# Shaping an antibody against a cyclic nucleotide-binding domain

The target is a cyclic nucleotide-binding domain-containing protein from Betaproteobacteria, possibly just one domain of it.

Target sequence: MSNFQIEEFSAGQTIFKLGDPATHLYFLEKGEVELIDKNERVFGVIPQGQSFGEAAILSGGIRGASIRAKGDVLCKKINNQEAAELLSTYSPLLVVIMEALLLQQTMNNAVKNT

The binder is an antibody Fv, starting from: VH: EVQLEQSGAELMKPGASVKISCKATGYNFTDYFIEWIKQRPGHSLEWIGEIYVGSGKTYYNEKVKGKVTFTADASSNTAYMQLSSLTSEDSAVYYCARYSKDGDYWGQGTTLTVSS VL: DIELTQSPATLSVTPGDSVSLSCRASQSVEVLLHWYQQKSHESPRLLIKYATTRLSGIPSRFSGSGSGTDFTLSINSVETEDFGVYFCQQINSYPYTFGGGTKLDIK

The two are predicted to dock like this:
């Protein structure tokens, strides 16, 4: 029936931190979230209707930024195992492509932080 | 304590415009959406739309596009709804509301009467 | 737009009775459905969010159930303060439509 859970966050609440295990993929149903770097600096905003936390698709994925609710936020979330199962029902090629893009993003971030 | 206080009742003629205010106290105004809801006598509630005060971003029921404009003034903690080109179908009680994780808060309602 | 059909339109009961109010959506809204109470000459008040989650301060005699297209608000042992109109609202998709309401009247 439903592979996702509803979770609400209050303004200023941290959703996950840089370096945390990527356990869930999130869909931003209402509100906005901030991307925060290791120096506590906001470097991006994710608007309503987008997803975040895609590292959950990777086996052993790690959060590449902290995410904080900018105001009140409503999310749908799905754990990494259920996300992998859901994607595999659509196309195995899609999973491969998404993994490759996420790994390339991870390598780019590592180079940038050196 | 969270409170939303709306402006007083309005008696208007067709074709005019009106601006209804909603003053918020007791919370950080820019962190929340303000919802606008219409209720005509003997009818159900009708969602008009909402504004995210922090960014000023607005979302409207398509049925009211072109009739309604939302604004907000962070310095006075006040949200506004303007209705233009008024008709008798606009006669209703209008509410502002704030939903949050812990519950909802509603203004007391503003009665708008449009008559010739 | 997602239509919400509430039934019955009016429900006449004696205090102490238990009642169930129905809300049916024209398409699935998952669990993204809220229940409100509106007493005469008052603003609405949220009772149940996300189909089943009762807000703090709402008496335990109120409970919500359902998902998808069929939802129920139950009031166990109605009290005199419970009379009024009850609305469901979906927040699955814009516009966030309301049902037509169920009026709970004293018999």
């Amino acid at each position: 029936m439903s592979n996702f859970q509803i979770e609400e966050f209050s303004a200023g609440q941290t959703i996950f931190k840089l370096g945390d295990p990527a356990t869930h993929l999130y869909f931003l149903e209402k509100g906005e979230v901030e991307l925060i770097d290791k120096n506590e600096r906001v470097f991006g905003v994710i608007p309503q209707g987008q997803s975040f936390g895609e590292a959950a698709i990777l086996s052993g994925g790690i959060r590449g930024a902290s995410i904080r609710a900018k105001g009140d936020v409503l999310c749908k979330k799905i754990n990494n195992q259920e996300a992998a199962e859901l994607l595999s029902t659509y196309s195995p090629l899609l999973v491969v492509i998404m993994e490759a893009l996420l790994l390339q993003q991870t390598m780019n971030n590592a180079v940038k932080n050196t | 304590e969270v409170q939303l206080e709306q402006s007083g009742a309005e008696l208007m003629k067709p074709g005019a415009s009106v601006k209804i205010s909603c003053k918020a106290t007791g919370y950080n105004f820019t962190d929340y959406f303000i919802e606008w809801i219409k209720q005509r006598p003997g009818h159900s509630l009708e969602w008009i739309g909402e504004i995210y005060v922090g960014s000023g971003k607005t979302y409207y029921n398509e049925k009211v596009k072109g009739k309604v404009t939302f604004t907000a003034d962070a310095s006075s903690n006040t949200a506004y709804m303007q209705l233009s080109s008024l008709t008798s179908e606009d006669s209703a009680v209008y509410y502002c509301a704030r939903y949050s994780k812990d519950g909802d808060y509603w203004g007391q309602g503003t009665t708008l009467t449009v008559s010739s | 737009d997602i239509e919400l059909t509430q039934s019955p339109a009016t429900l006449s009961v004696t205090p102490g009775d238990s009642v169930s109010l129905s809300c049916r959506a024209s398409q699935s809204v998952e669990v993204l459905l809220h229940w409100y109470q509106q007493k005469s000459h008052e603003s609405p008040r949220l009772l149940i969010k996300y189909a089943t989650t009762r807000l703090s301060g709402i008496p335990s005699r109120f409970s919500g159930s359902g998902s998808g297209t069929d939802f129920t608000l139950s009031i166990n042992s109605v009290e005199t303060e419970d009379f009024g109109v009850y609305f469901c609202q979906q927040i699955n998709s814009y516009p966030y439509t309301f049902g037509g309401g169920t009026k709970l009247d004293i018999k």

The site spans strands and loops, mixing charged Glu8, Lys30, Asp72 and Lys76 with polar Gln48 and hydrophobic Ile6 and Leu74. Antibody residues are marked heavy or light and numbered sequentially along each chain; unmarked residues are the target's.

However believable they look, all structures and binding effects here are computed, not measured. Each mutant is built on and compared with the reference, the best design so far.

## 1. Heavy 99 and light 50

What happens with lysine in place of heavy Tyr99 and methionine in place of light Tyr50?

Prediction: The mutant comes out behind. Both tyrosines hydrogen-bond to Glu8 in the reference, and light Tyr50 also rests against Ile6 and Leu74. Losing both rings around Glu8 may be the cost, but the mutant cannot be placed reliably.

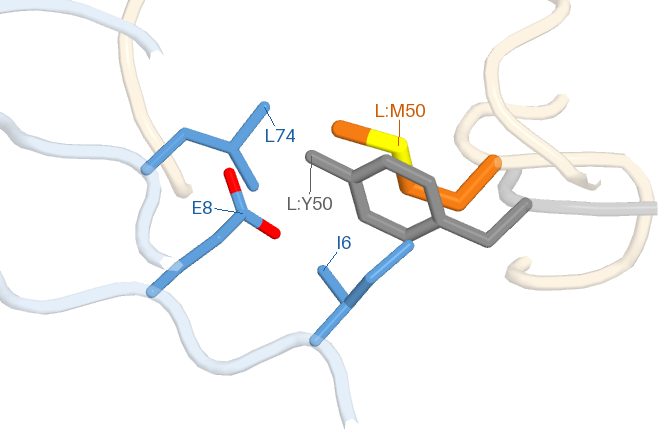
Methionine (orange) in place of light Tyr50 (gray), with the target's Ile6, Glu8 and Leu74 in blue. Each close-up shows one of several predicted models, with close polar atoms joined by dashes; the text follows the consensus of the predictions, so the two can differ.

## 2. Heavy 31 and light 94

What about leucine in place of heavy Asp31 and serine in place of light Tyr94?

Prediction: This pair falls far behind. In the reference, heavy Asp31 touches Ala11 and shares a backbone hydrogen bond with Asp72, while light Tyr94 hydrogen-bonds to Gln48. Serine may be too short to do likewise, though the new contacts are uncertain.

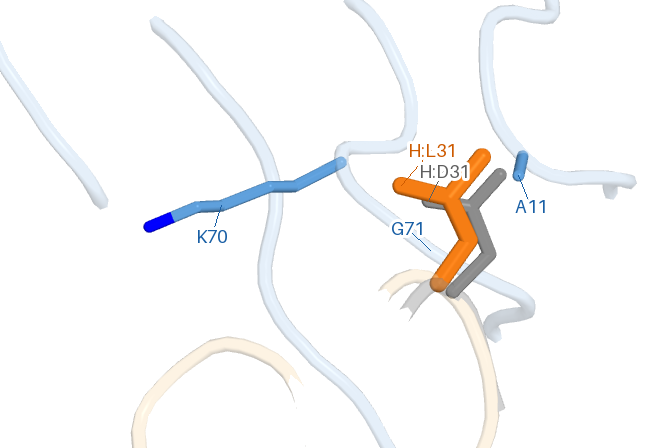
Leucine in place of heavy Asp31, with Ala11, Lys70 and Gly71.

## 3. Heavy 31 and light 94

And glycine in place of heavy Asp31, with arginine in place of light Tyr94?

Prediction: Again the mutant lands far behind, with no dependable model of the complex. Glycine can loosen a loop, and arginine adds positive charge. Both mutants at these positions remove the aspartate and the tyrosine, so neither loss can be blamed alone.

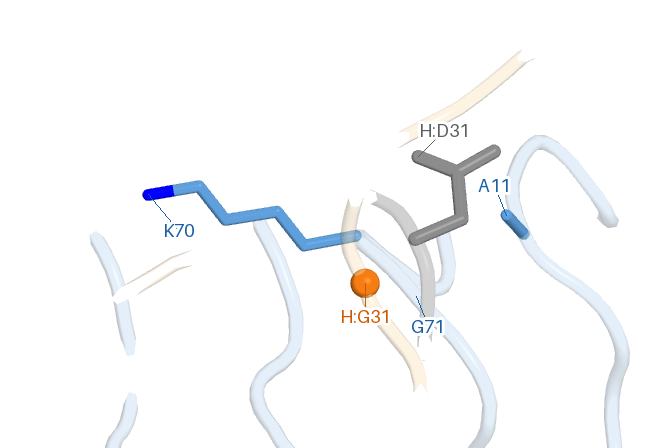
Glycine in place of heavy Asp31, with Ala11, Lys70 and Gly71.

## 4. Heavy 59 and light 50

How do glutamate in place of heavy Tyr59 and serine in place of light Tyr50 fare?

Prediction: They come out far behind. Heavy Tyr59 only grazes Gln48, whereas light Tyr50 covers Ile6, Glu8 and Leu74. Little serine plausibly leaves that patch bare, although the mutant's position is unresolved.

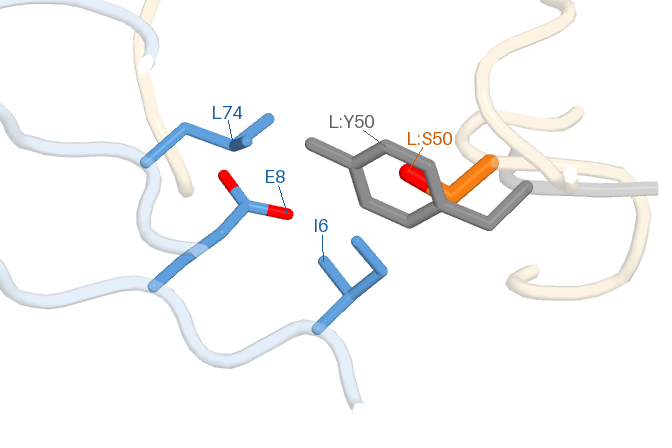
Serine in place of light Tyr50, with Ile6, Glu8 and Leu74.

## 5. Heavy 55 and 99

What follows from alanine in place of heavy Ser55 and arginine in place of heavy Tyr99?

Prediction: The reference stays far ahead. Its heavy Ser55 brushes Glu32, and its heavy Tyr99 leans on and hydrogen-bonds to Glu8. Arginine might seem a natural partner for that acid, yet no trustworthy arrangement emerges.

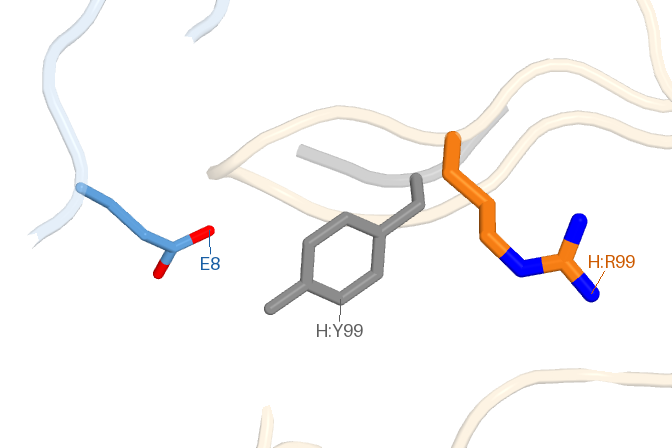
Arginine in place of heavy Tyr99, with Glu8.

## 6. Heavy 33 and light 31

What about asparagine in place of heavy Phe33 and threonine in place of light Val31?

Prediction: This mutant comes out far ahead and becomes the reference. The phenylalanine lies against Lys30 and Gly31, while asparagine only skims Lys30. Light residue 31 hardly reaches Ile6 either way.

Nearby, heavy Asp31 trades its Ala11 and Asp72 contacts for a salt bridge with Lys70, and heavy Thr30 gains a backbone hydrogen bond to that lysine. Removing the bulky ring may let the loop resettle, but neither swap is tested alone.

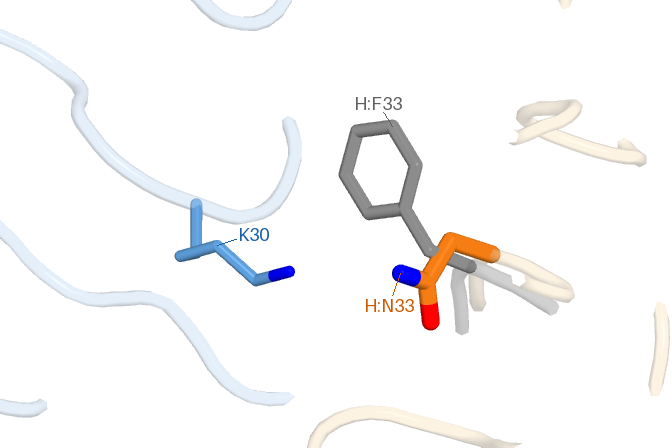
Asparagine in place of heavy Phe33, with Lys30 and the old binder overlaid on the new pose.

## 7. Heavy 104 and light 94

Where do serine in place of heavy Asp104 and aspartate in place of light Tyr94 take us?

Prediction: The pair comes out ahead, and both swaps join the reference. Heavy residue 104 has no lasting target contact before or after, and the new aspartate gives up the tyrosine's hold on Gln48.

Instead, heavy Glu50 and heavy Tyr52 hydrogen-bond to Gln48, and heavy Tyr59 settles against it, while the salt bridge and hydrogen bond to Lys70 disappear. The benefit therefore seems indirect.

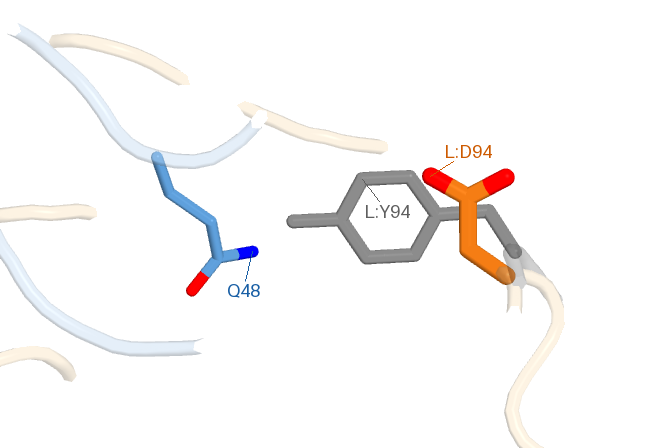
Aspartate in place of light Tyr94, with Gln48.

## 8. Heavy 98 and 101

What do serine in place of heavy Arg98 and arginine in place of heavy Lys101 do?

Prediction: They put the mutant behind. Serine loses the salt bridge to Asp72. The new arginine keeps the lysine's Glu8 and Asp72 contacts but leaves Phe9 for a hydrogen bond to Ser10. Heavy Tyr99 also loses its bond to the Val73 backbone, and these losses apparently outweigh the gain.

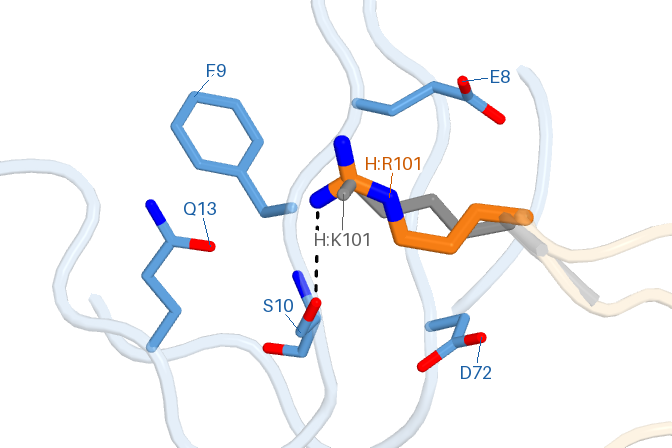
Arginine in place of heavy Lys101, with Glu8, Phe9, Ser10 and Asp72.

## 9. Light 50 and 96

How about leucine in place of light Tyr50 and arginine in place of light Tyr96?

Prediction: The mutant finishes about level, so the reference stands. Leucine loses the Glu8 hydrogen bond but nestles against Ile6, Glu8 and Leu74, suggesting that hydrophobic bulk can serve here. Light Tyr96 only brushes the target, whereas arginine presses on Lys30, bringing like charges together. The two effects could mask each other.

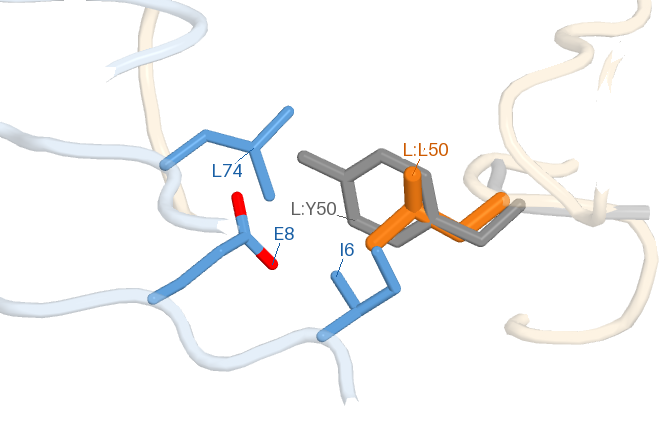
Leucine in place of light Tyr50, with Ile6, Glu8 and Leu74.

## 10. Heavy 59 and 99

What happens with tryptophan in place of heavy Tyr59 and arginine in place of heavy Tyr99?

Prediction: The design drops far behind. By now, heavy Tyr59 hydrogen-bonds to the Gln48 backbone, while heavy Tyr99 lies against Lys30, Asp72 and Val73, bonding to Glu8 and the Val73 backbone. Arginine may suit the neighborhood of Lys30 poorly, but the model is too uncertain to tell.

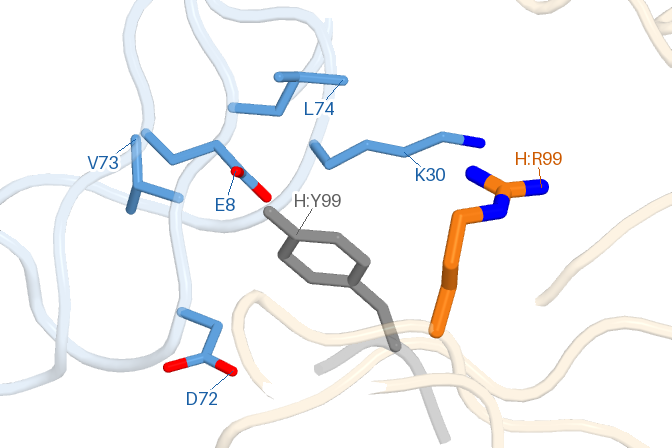
Arginine in place of heavy Tyr99, with Glu8, Lys30, Asp72 and Val73.

## 11. Heavy 59 and 99

And aspartate in place of heavy Tyr59, with phenylalanine in place of heavy Tyr99?

Prediction: This too ends far behind, without a reliable placement. Phenylalanine keeps the ring but lacks a hydroxyl for bonding to Glu8 and Val73, while aspartate removes the ring beside Gln48. Either could be responsible.

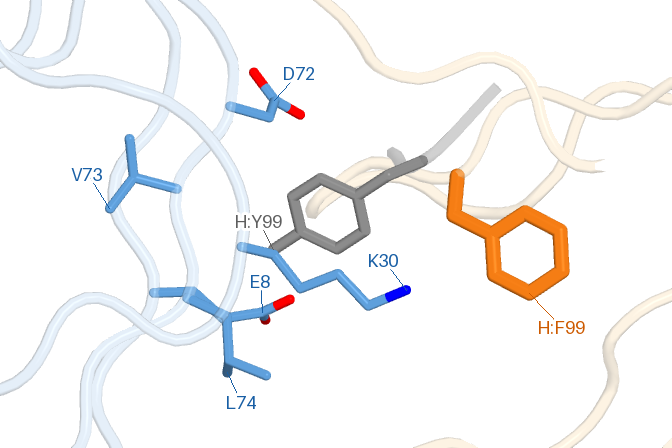
Phenylalanine in place of heavy Tyr99, with Glu8, Lys30, Asp72 and Val73.

## 12. Heavy 55 and 57

What comes of aspartate in place of heavy Ser55 and serine in place of heavy Lys57?

Prediction: The reference remains far ahead. Its heavy Ser55 hydrogen-bonds to Glu32, which heavy Lys57 just reaches. Adding an acid and removing a base there probably repels Glu32, though the mutant's geometry is unclear.

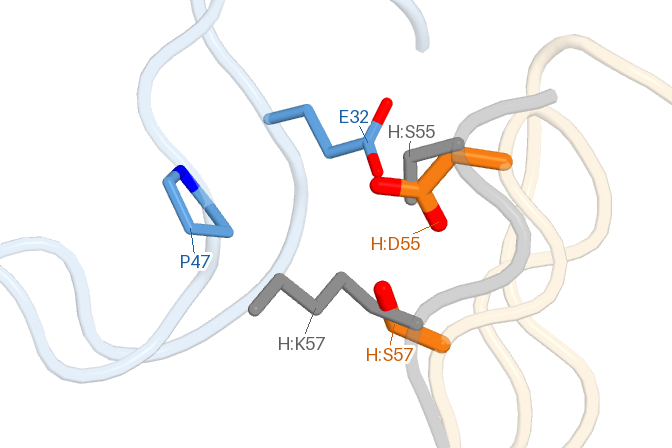
Aspartate in place of heavy Ser55 and serine in place of heavy Lys57, with Glu32 and Pro47.

## 13. Heavy 100 and light 30

How do asparagine in place of heavy Ser100 and tryptophan in place of light Glu30 fare?

Prediction: They come out behind. Heavy residue 100 stays at the fringe of Glu8 and Asp72. Tryptophan exchanges a salt bridge with Lys76 for contact with Ser2 and Phe4, seemingly a poor trade.

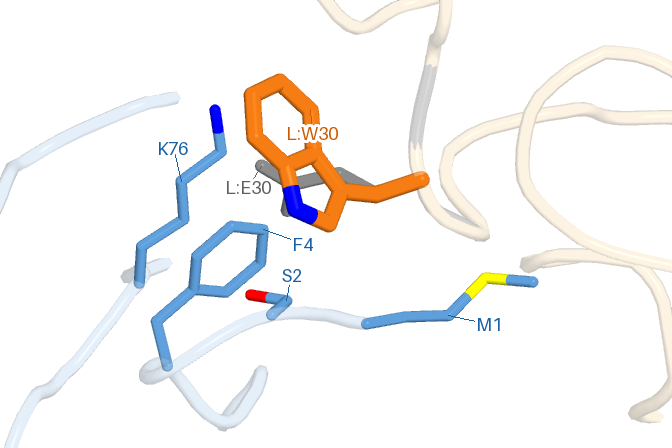
Tryptophan in place of light Glu30, with Ser2, Phe4 and Lys76.

## 14. Heavy 59 and 99

What about tryptophan in place of heavy Tyr59 and asparagine in place of heavy Tyr99?

Prediction: The mutant trails far behind. Tryptophan meets Gly31 and Glu32 instead of Gln48, and asparagine, scarcely reaching Lys30 and Asp72, loses the tyrosine's hydrogen bonds. Heavy Asn33 now contacts Asp72 and heavy Tyr52 meets Ala11, while heavy Asp31 leaves Lys70 and Gly71. The antibody appears to have slid.

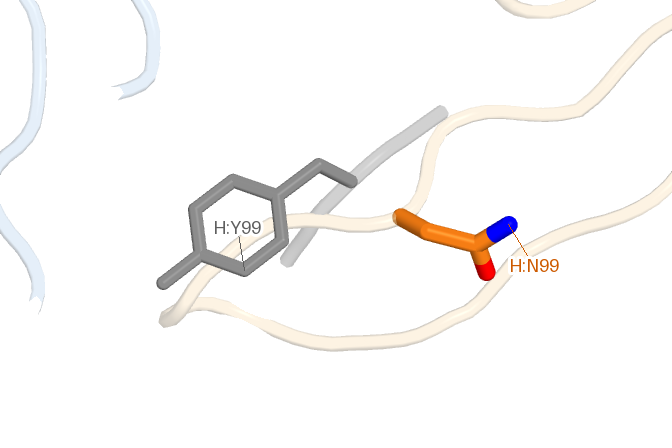
Asparagine in place of heavy Tyr99, with the old binder overlaid on the new pose.

## 15. Heavy 99 and light 31

What follows from aspartate in place of heavy Tyr99 and proline in place of light Thr31?

Prediction: This pair finishes behind. Aspartate forms a salt bridge with Lys30, and proline meets Ile6 more fully than threonine does. However, the tyrosine's hydrogen bonds go, as do the salt bridges from heavy Glu35 to Lys30 and heavy Arg98 to Asp72. The new ion pair seems not to repay that network.

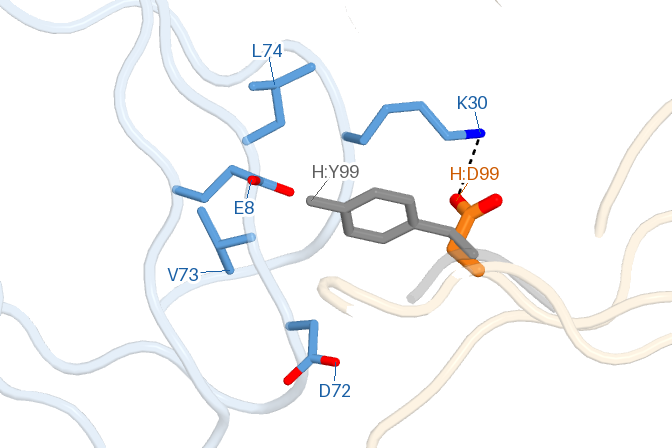
Aspartate in place of heavy Tyr99, with Glu8, Lys30, Asp72 and Val73.

## What does this target want?

The best design is mutant 7, carrying heavy Asn33, heavy Ser104, light Thr31 and light Asp94. It comes out far ahead of the start in the prediction, with moderate confidence in its interface.

Final sequence: VH: EVQLEQSGAELMKPGASVKISCKATGYNFTDYNIEWIKQRPGHSLEWIGEIYVGSGKTYYNEKVKGKVTFTADASSNTAYMQLSSLTSEDSAVYYCARYSKDGSYWGQGTTLTVSS VL: DIELTQSPATLSVTPGDSVSLSCRASQSVETLLHWYQQKSHESPRLLIKYATTRLSGIPSRFSGSGSGTDFTLSINSVETEDFGVYFCQQINSDPYTFGGGTKLDIK

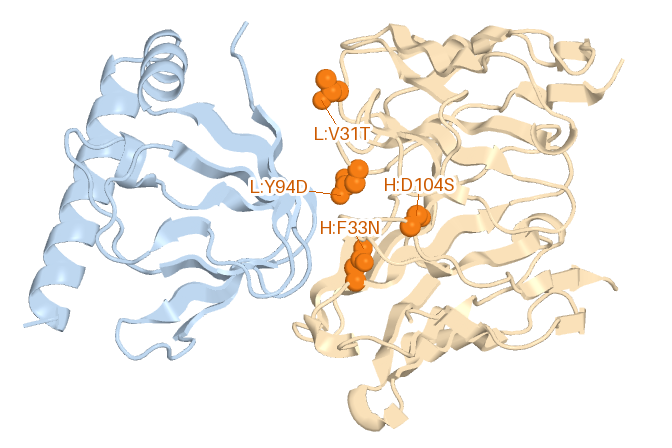
The final complex, with the target pale blue, the binder pale orange and changed side chains as orange spheres.

The predictions favor matched charges: heavy Glu35 and heavy Glu50 at Lys30, heavy Arg98 at Asp72, light Glu30 at Lys76, and light Lys49 at Glu8. They also favor tyrosines that both pack and hydrogen-bond, at heavy 52 and 59 around Gln48 and at heavy 99 between Glu8 and Val73. Light 50 seems to need a ring or leucine-like bulk near Leu74, while small, neutral polar side chains appear to suit heavy 33 and 55.

They disfavor an acid beside Glu32, giving up the salt bridges to Asp72 or Lys76, and replacing heavy Tyr99. Since every swap comes paired with another, each of these preferences remains an inference.